Sequence changes in a nanobody designed against tbc-8

The target was Rab GTPase-activating protein tbc-8 from Caenorhabditis elegans.

Target sequence: INTKEVRRMAWPYLLGLFEWNESPESRLEQFTSQYWQDIEEWRVLEAEVRRRDEEAFRAARARKAASPVREESCDVFEDPNEPTCSQHYDRENLITLFRANLHRIDKDVERCDRNLMFFSNKDNLESLRRVMYTYVRRNLEEGYTQGMCDLLAPLLVTFEDEALTLECFSLLMLRQRGKFPQRPGMSKCLLNLRSLIQVVDPQIYALISDIDYAQALSFAFRWFLLDFKRELSYECTYKVWEVIWAAQ

Starting nanobody, numbered sequentially along the chain: EVQLVESGGRLVRTGGSLRLSCAASGFTLDYYAMGWFRQAPGKEREVVAAISRSGDSTWHADFVKGRFTISRDNAKNTVYLQMNSLKPEDTAVYYCATDFSGYYELDTPSEFDYWGQGTQVTVSS

Computed backbone of the complex, before any changes:
């Protein structure tokens, strides 16, 4: 029995993408069509981002050639006439925000799970990058947070389908939302861990009860932030994730 | 694994020419600016040339201007340094490097994330 094939079938249901009475084929086709349409849209935006990278490269060279002066020159961003046009600000803000996110994604993708054979293949790294770009484009308000690639990568390895991976990842991120930018779910996880320690080992509990629980239990932040992904092998990670998803 | 591998360094006569290559593996060169650096014995590593991610913009240090040309072939995931009119003072280990942090300005060696192992260029009198 092929465990990977079983996971491909079950994970969309465990994550809530499909109901048990649903025909997945038509929805899968819709996801794929929408995914590539989304790519067409952000490729235009990416091209503008890369043009700005080129301008920044040239500006840095011009500063070095002209003078060692630290004085800030007038940038396009300081043009007082731009603030009077909200449409220009919305597009400029969009490009600036997307650019910052792409740079963060690029760095993390190059470092994600490099010891795994799947990601020794450059095409698979590019798949990871495309899915992450597409997710962040859909969710620019939240943007890219370090560690998102760690949550995305096992889904891509399992599904080997970019559109399905994106949809399942989006649902996973909804479950994780409280843990990433504002941490109310992280605080709950750490309080539950402290309560478990109180029951299991009262002597350790007594040692840490004088200290703020987030400080005392800081070693566990990564455990809950990434659902143990960096602490376990991929196979063990899969089993833990399936338990977490089924319990909700 | 992310790797940058330089090649093409060898012994050449003064006035000679040499082409260095830097092959990237484990990442896509298309996204990053690249630089060539050199380090002579007993000296600090210094920037020789830099090239933008597209290749449309290049920069060369004054001490090599007109003699060296940086270029890239993103389809081959490779950056080149064409070295002409070589002088004995060009003798050094040559390195390529990049910075994944989103800083595409390759001015300061201490800010680079990844370096190659280097290739020796020796210019005889």
């Amino acid at each position: 029995i092929n465990t990977k094939e079983v996971r491909r079938m079950a994970w969309p249901y465990l994550l809530g993408l499909f109901e048990w009475n649903e025909s997945p084929e038509s929805r899968l086709e819709q996801f794929t069509s929408q995914y590539w349409q989304d790519i067409e849209e952000w490729r235009v935006l990416e091209a503008e981002v890369r043009r700005r990278d080129e301008e920044a490269f040239r500006a840095a060279r011009a500063r070095k050639a002209a003078s060692p002066v630290r004085e800030e020159s007038c940038d396009v961003f300081e043009d007082p006439n731009e603030p009077t046009c909200s449409q220009h600000y919305d597009r400029e803000n969009l490009i600036t925000l997307f650019r910052a996110n792409l740079h963060r994604i690029d760095k993390d993708v190059e470092r994600c799970d490099r010891n795994l054979m799947f990601f020794s293949n450059k095409d698979n790294l590019e798949s990871l990058r495309r899915v992450m770009y597409t997710y962040v484009r859909r969710n620019l308000e939240e943007g890219y947070t370090q560690g998102m690639c760690d949550l995305l990568a096992p889904l891509l390895v399992t599904f080997e389908d970019e559109a399905l991976t994106l949809e399942c990842f989006s649902l996973l991120m909804l479950r994780q939302r409280g843990k990433f930018p504002q941490r109310p779910g992280m605080s709950k996880c750490l309080l539950n861990l402290r309560s478990l320690i109180q029951v299991v080992d009262p002597q350790i509990y007594a040692l840490i009860s004088d200290i703020d629980y987030a400080q005392a239990l800081s070693f566990a932040f990564r455990w809950f932030l990434l659902d143990f992904k960096r602490e376990l092998s991929y196979e063990c990670t899969y089993k833990v994730w399936e338990v977490i998803w089924a319990a909700q | 694994e992310v790797q940058l591998v330089e090649s093409g360094g060898r012994l050449v006569r003064t006035g000679g020419s040499l082409r260095l290559s830097c092959a990237a593996s484990g990442f896509t060169l298309d996204y990053y600016a690249m630089g060539w650096f050199r380090q002579a014995p007993g000296k600090e590593r210094e920037v020789v040339a830099a090239i933008s991610r597209s290749g449309d913009s290049t920069w060369h240090a004054d001490f090599v201007k007109g003699r060296f040309t940086i270029s890239r072939d993103n389809a081959k995931n490779t950056v080149y340094l064409q070295m002409n009119s070589l002088k004995p003072e060009d003798t050094a280990v040559y390195y390529c490097a990049t910075d994944f942090s989103g800083y595409y300005e390759l001015d300061t060696p201490s800010e680079f994330d990844y370096w190659g192992q280097g290739t020796q260029v020796t210019v005889s009198s």

All structures and outcomes were computed rather than measured, and reflect how a structure prediction model judged each variant's interface.

Trial 1 tested Y32W+S54E+D113W, one change in each binding loop (CDR). Binder Tyr32 had hydrogen-bonded to the target's Asp106 backbone and rested against Glu110, while binder Ser54 hydrogen-bonded to target Glu54 and binder Asp113 formed a salt bridge with target Arg111. By the model, the variant was far less likely to bind, and the starting design remained the parent sequence. It could not be placed reliably. Setting one glutamate against another and removing a salt bridge may both have hurt.

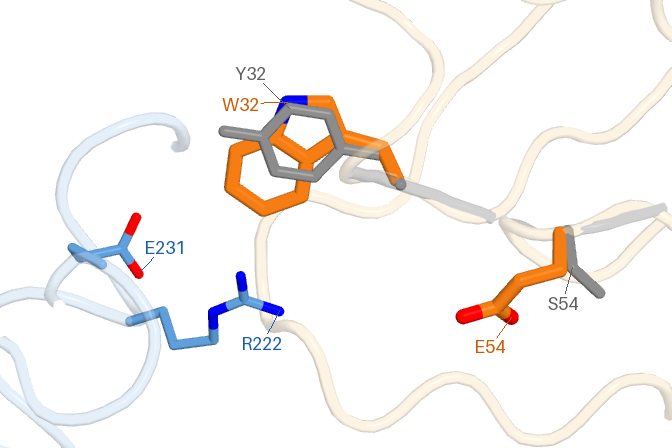
Y32W and S54E near target Arg222 and Glu231, with the old binder overlaid on the new pose, old side chains gray, new ones orange and target residues blue. Throughout, dashed lines are the polar contacts of just the one model drawn; some don't hold up in repeat predictions, and the text doesn't count them.

Trial 2 made the single change Y31W in CDR1, where the tyrosine had hydrogen-bonded to target Glu126 and lain against Glu126 and Arg129. Predicted binding became far less likely, and the change was dropped. No dependable pose emerged, although loss of the tyrosine's hydrogen bond is a plausible cause in this background.

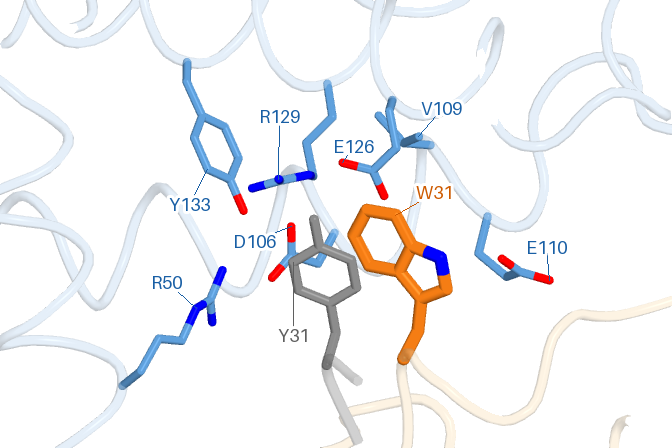
Y31W among target Arg50, Asp106, Glu110, Glu126 and Arg129.

Trial 3 combined Y31W+G102Y+Y103G. In CDR3, Gly102 had only grazed target His103, and binder Tyr103 had no consistent partner. The model rated this variant more likely to bind, and it became the parent sequence. Trp31 lay against target Glu110 and Arg129, while Tyr102 contacted target Asp53 and His103 and hydrogen-bonded to Asp106. Binder Glu105 lost its salt bridge to target Arg63. Given trial 2, the CDR3 changes evidently made the difference, perhaps because a flexible glycine let the neighboring tyrosine settle against the target helices.

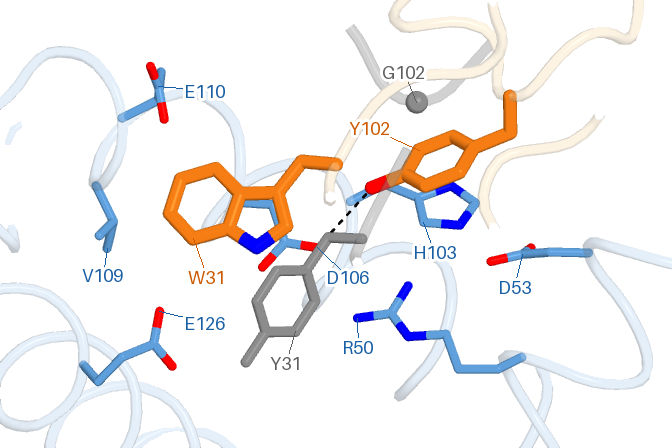
Y31W and G102Y with target Asp53, His103, Asp106, Glu110 and Glu126.

Trial 4 introduced T98R at the base of CDR3, where the threonine had made no lasting contact with the target. The variant was judged less likely to bind and was set aside. Its placement was too uncertain for contacts to explain the result.

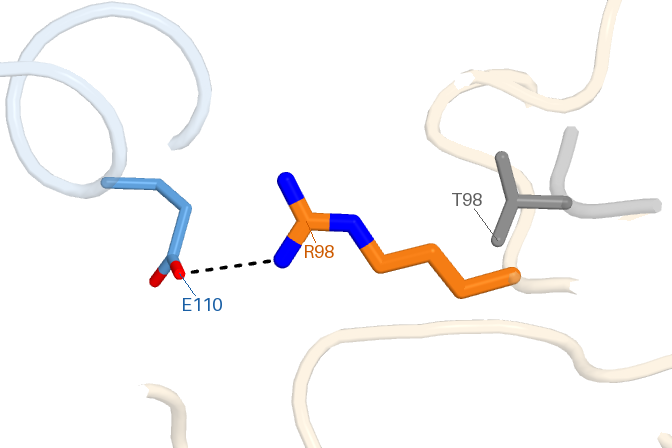
T98R beside target Glu110.

Trial 5 tested T98R+L106F, adding a change at a CDR3 leucine that had leaned on target Phe57. This time the predicted likelihood of binding rose, and both changes were kept. Arg98 formed a salt bridge with target Glu110, which also gained a hydrogen bond from binder Tyr32. Phe106 spread across target Phe57, Ala60 and Arg61. Since T98R alone had been unfavorable, the broader ring may have helped seat the loop so that the arginine could pair.

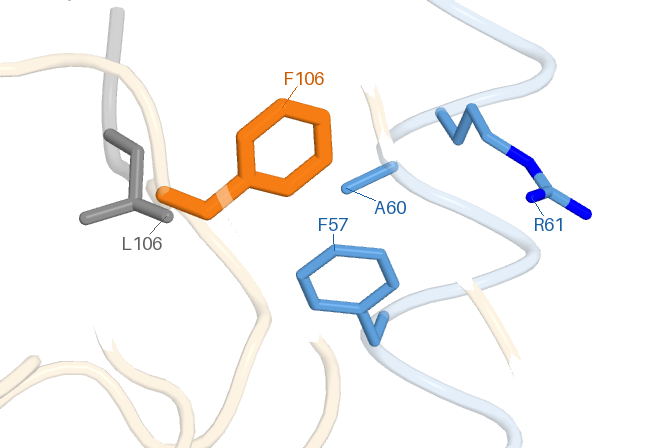
L106F with target Phe57, Ala60 and Arg61.

Trial 6 made F27Y+F100E. Phe27 in CDR1 had only brushed target Glu110 and Lys122, and Phe100 in CDR3 had lain along target Lys107, hydrogen-bonding to it through the binder backbone. The model found the variant slightly less likely to bind, so the parent sequence stood. Tyr27 hydrogen-bonded to target Glu126 and Arg129, and Glu100 added a salt bridge to Lys107. These added contacts did not account for the small decline.

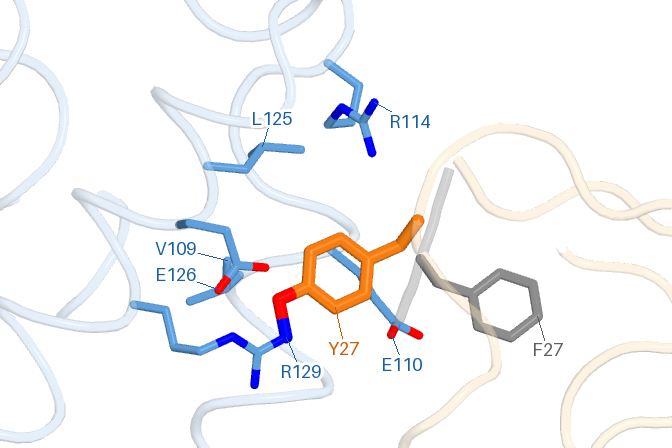
F27Y with target Val109, Glu110, Leu125, Glu126 and Arg129.

Trial 7 tested R53W+Y104E+D107Y. Arg53 in CDR2 had rested against target Arg50. In CDR3, Tyr104 had touched target Ala56 and hydrogen-bonded to Arg63 and Arg99, and Asp107 had formed a salt bridge with target Lys64. The prediction was essentially unchanged, and nothing was carried forward. Trp53 hydrogen-bonded to the target's Arg50 backbone, Glu104 paired with Arg99, and Tyr107 lay against Lys64. The lost Lys64 salt bridge and reduced packing by binder Trp31 may have offset these gains.

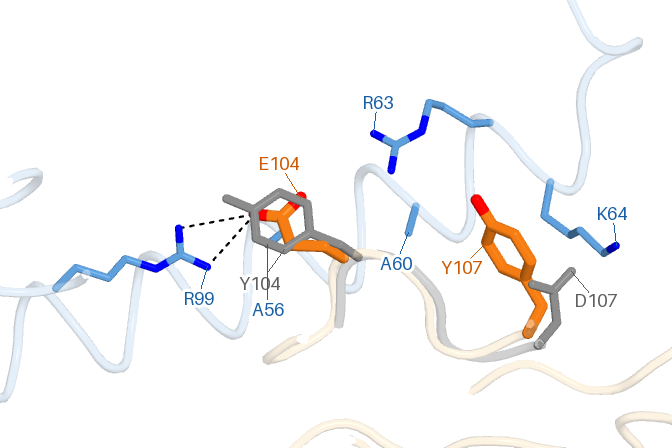
Y104E and D107Y with target Ala56, Arg63, Lys64 and Arg99.

Trial 8 altered adjacent CDR3 residues with F106L+D107Y. The phenylalanine had covered target Phe57, Ala60 and Arg61, and the aspartate had paired with Lys64. By the model, binding was about as likely as before, and the parent sequence was retained. The nanobody shifted, leaving Leu106 in marginal contact while Tyr107 moved onto target Phe57 and Ala60. One aromatic ring may thus have stood in for the other.

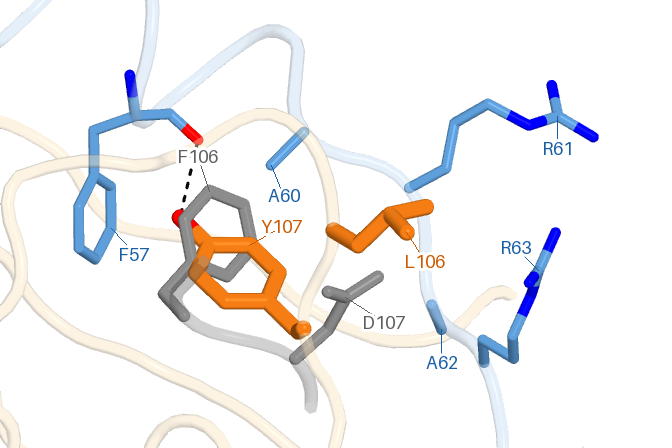
F106L and D107Y with target Phe57, Ala60, Arg61 and Arg63, the old binder overlaid on the new pose.

Trial 9 brought together T28R+R53W+F100E. Thr28 in CDR1 had scarcely reached target Lys122 and Glu126, while binder Arg53 and Phe100 had contacted target Arg50 and Lys107, respectively. The combination was predicted to be more likely to bind and became the parent sequence. Arg28 formed a salt bridge with target Glu126, despite lying near the like-charged Arg129, and Glu100 formed one with target Lys107. Trp53 covered target Arg50, Asp53 and Glu54 and hydrogen-bonded to the Arg50 backbone. Better charge matching probably contributed, but no change was isolated, and two had already appeared in combinations that brought no gain.

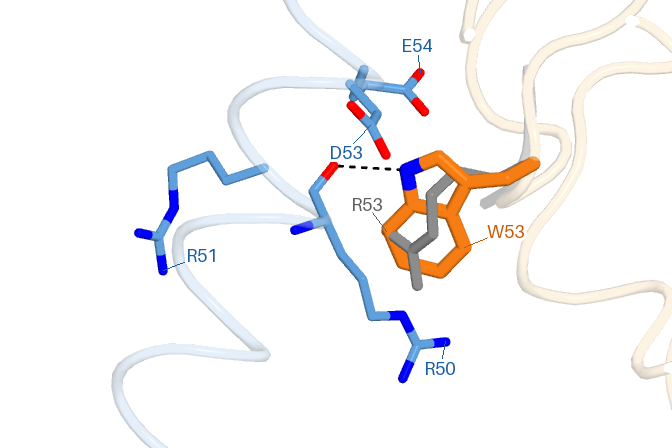
R53W with target Arg50, Arg51, Asp53 and Glu54.

Trial 10 made E100W, replacing the CDR3 glutamate paired with target Lys107. The modelled likelihood of binding fell sharply, and the change was rejected. No reliable pose was found. Because phenylalanine had been tolerated here, the bulk of tryptophan may have mattered in addition to the lost charge.

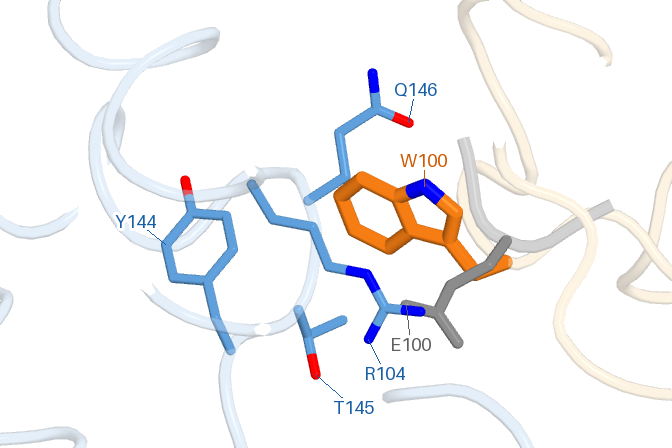
E100W with target Arg104, Tyr144, Thr145 and Gln146, the old binder overlaid on the new pose.

Trial 11 examined D107Y alone, at the CDR3 aspartate that bridged to target Lys64. The model saw little difference, and the parent sequence stayed. Tyr107 lay against Lys64 without the charge pair, which suggests that the salt bridge was dispensable or that contact with the lysine's long side chain compensated.

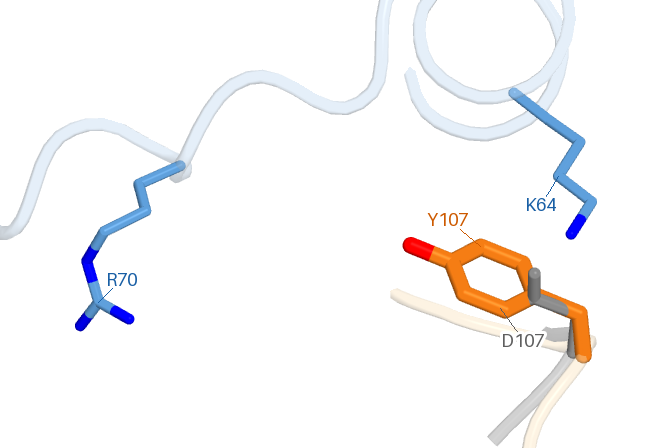
D107Y with target Lys64 and Arg70.

Trial 12 tested H60Y+D107Y, adding a change at a framework histidine that had no regular target contact. The variant was about as likely to bind, by the model, and was not adopted. Tyr60 likewise found no partner, while Tyr107 touched target Lys64 and hydrogen-bonded to Glu71. Binder Glu100 traded its salt bridge with target Lys107 for a backbone hydrogen bond, so small gains and losses may have cancelled.

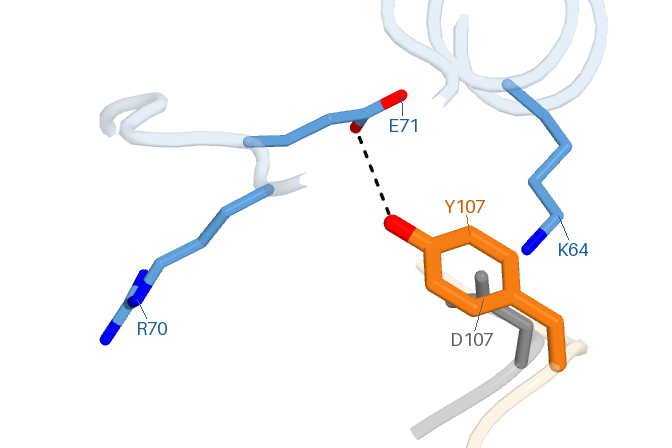
D107Y with target Lys64, Arg70 and Glu71.

Trial 13 made Y104E+D107Y in CDR3. Tyr104 had touched target Ala56 and hydrogen-bonded through its backbone to Arg63, and Asp107 still paired with target Lys64. Binding was more likely in the model, and both changes entered the parent sequence. Glu104 preserved the tyrosine's contacts and added a salt bridge to target Arg99, while Tyr107 rested on Lys64. Binder Tyr102 also gained contacts with target Asp53 and Arg99. As D107Y alone had been neutral on this parent sequence, the new charge pair probably drove the gain. The benefit seemed to depend on context, since none appeared in trial 7, whose binder lacked Arg28 and Glu100.

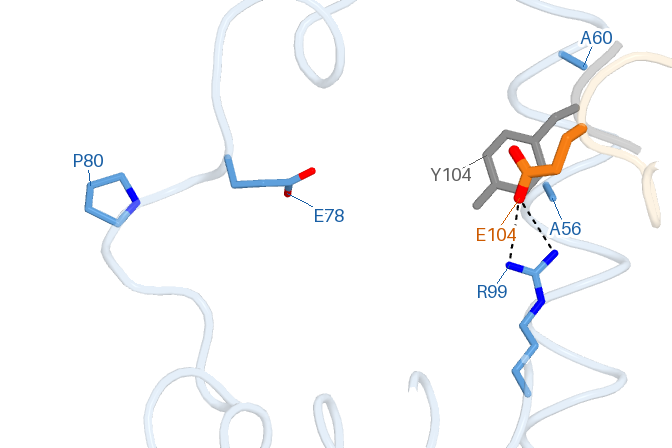
Y104E with target Ala56, Ala60, Glu78, Pro80 and Arg99.

Trial 14 tested H60Y+F63S, at two framework positions without persistent target contacts. The predicted likelihood of binding hardly moved, and neither change was kept. The new residues did not engage the target either, which probably explains the lack of effect.

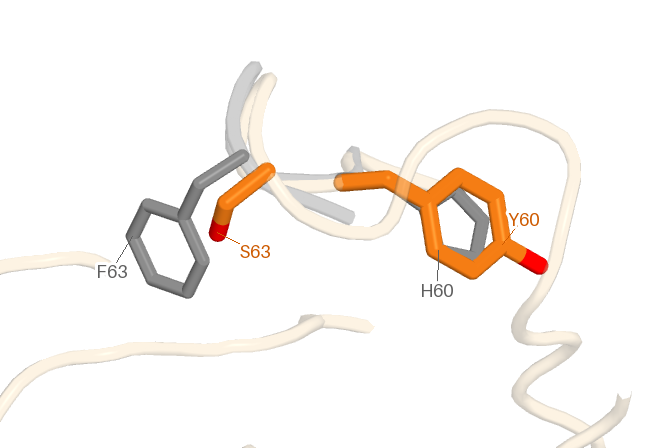
H60Y and F63S, with no target residue close enough to be drawn.

Trial 15 introduced W31F+Y32H in CDR1. Trp31 had lain against target Arg50, Asp106 and Arg129, and Tyr32 had touched and hydrogen-bonded to target Glu110. The model judged the variant far less likely to bind, and it was discarded. Its pose was unresolved. The smaller rings may have filled this surface poorly, but the two changes could not be separated.

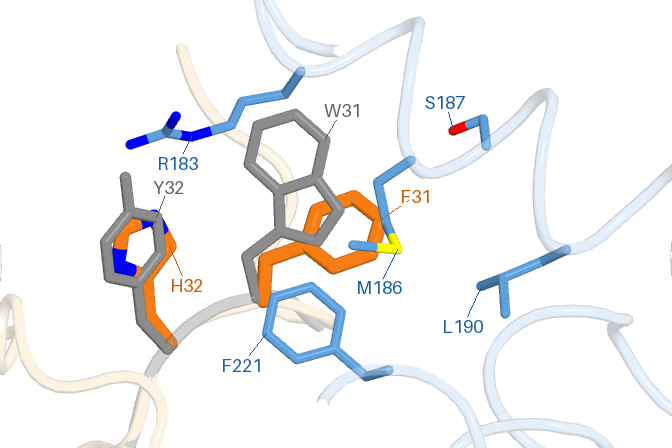
W31F and Y32H with target Arg183, Met186, Leu190 and Phe221, the old binder overlaid on the new pose.

Trial 16 made W53H+T58L in CDR2. Trp53 had contacted target Arg50 and Asp53 and hydrogen-bonded to the Arg50 backbone, while the backbone of Thr58 bonded to target Arg61. Predicted binding was neither clearly more nor less likely, and the parent sequence was kept. His53 and Leu58 reproduced these contacts, presumably because histidine also offers a ring nitrogen as a donor and a backbone bond depends little on the side chain.

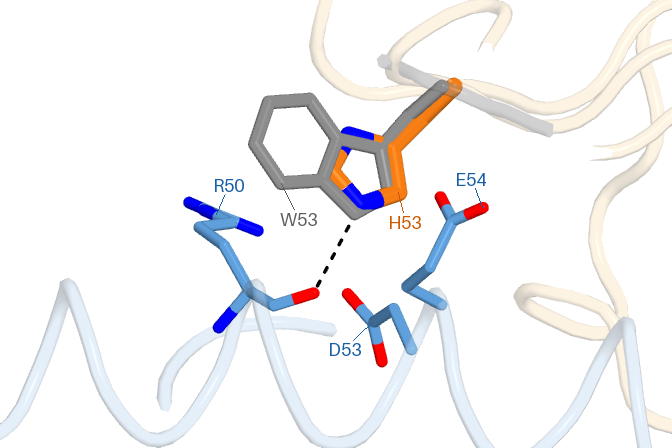
W53H with target Arg50, Asp53 and Glu54.

The best design overall came from trial 13 and carried T28R+Y31W+R53W+T98R+F100E+G102Y+Y103G+Y104E+L106F+D107Y. By the model, it was far more likely to bind than the starting nanobody, and its interface was predicted with confidence.

Final sequence: EVQLVESGGRLVRTGGSLRLSCAASGFRLDWYAMGWFRQAPGKEREVVAAISWSGDSTWHADFVKGRFTISRDNAKNTVYLQMNSLKPEDTAVYYCARDESYGEEFYTPSEFDYWGQGTQVTVSS

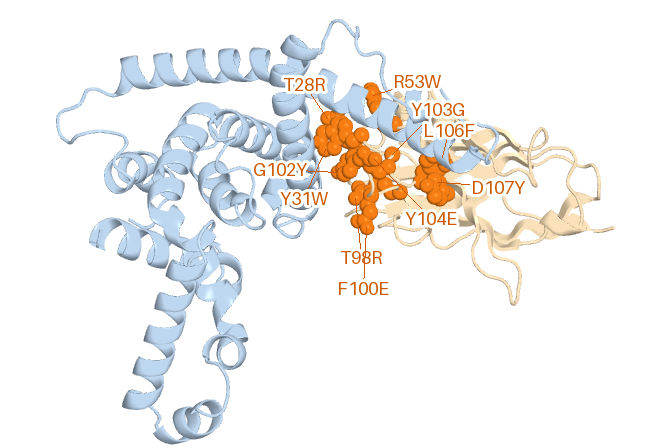
The final complex, with the target pale blue, the binder pale orange and side chains that differ from the start as orange spheres.

The predictions favored a binder that matched the mixed charges of this largely helical site. Arginines at binder positions 28 and 98 faced target Glu126 and Glu110, and glutamates at 100 and 104 faced target Lys107 and Arg99. Aromatic residues supplied much of the packing: binder Trp31 against target Arg50, Asp106 and Arg129, binder Tyr32 against Glu110, binder Tyr102 against Asp53 and His103, and binder Phe106 against Phe57, Ala60 and Arg61. The binder's small Ala33 and Ala50 also met target Phe57, and its serines at 52, 54 and 57 hydrogen-bonded to target Glu54. Binder position 53 accepted tryptophan or histidine, 107 accepted aspartate or tyrosine, and the changes tried at 58, 60 and 63 mattered little.

The predictions disfavored tryptophan at binder position 100, smaller rings at 31 and 32 together, and the combination Y32W+S54E+D113W. They also disfavored Y31W and T98R when each was introduced alone, and favored them once accompanied by changes that placed an aromatic CDR3 side chain against the target.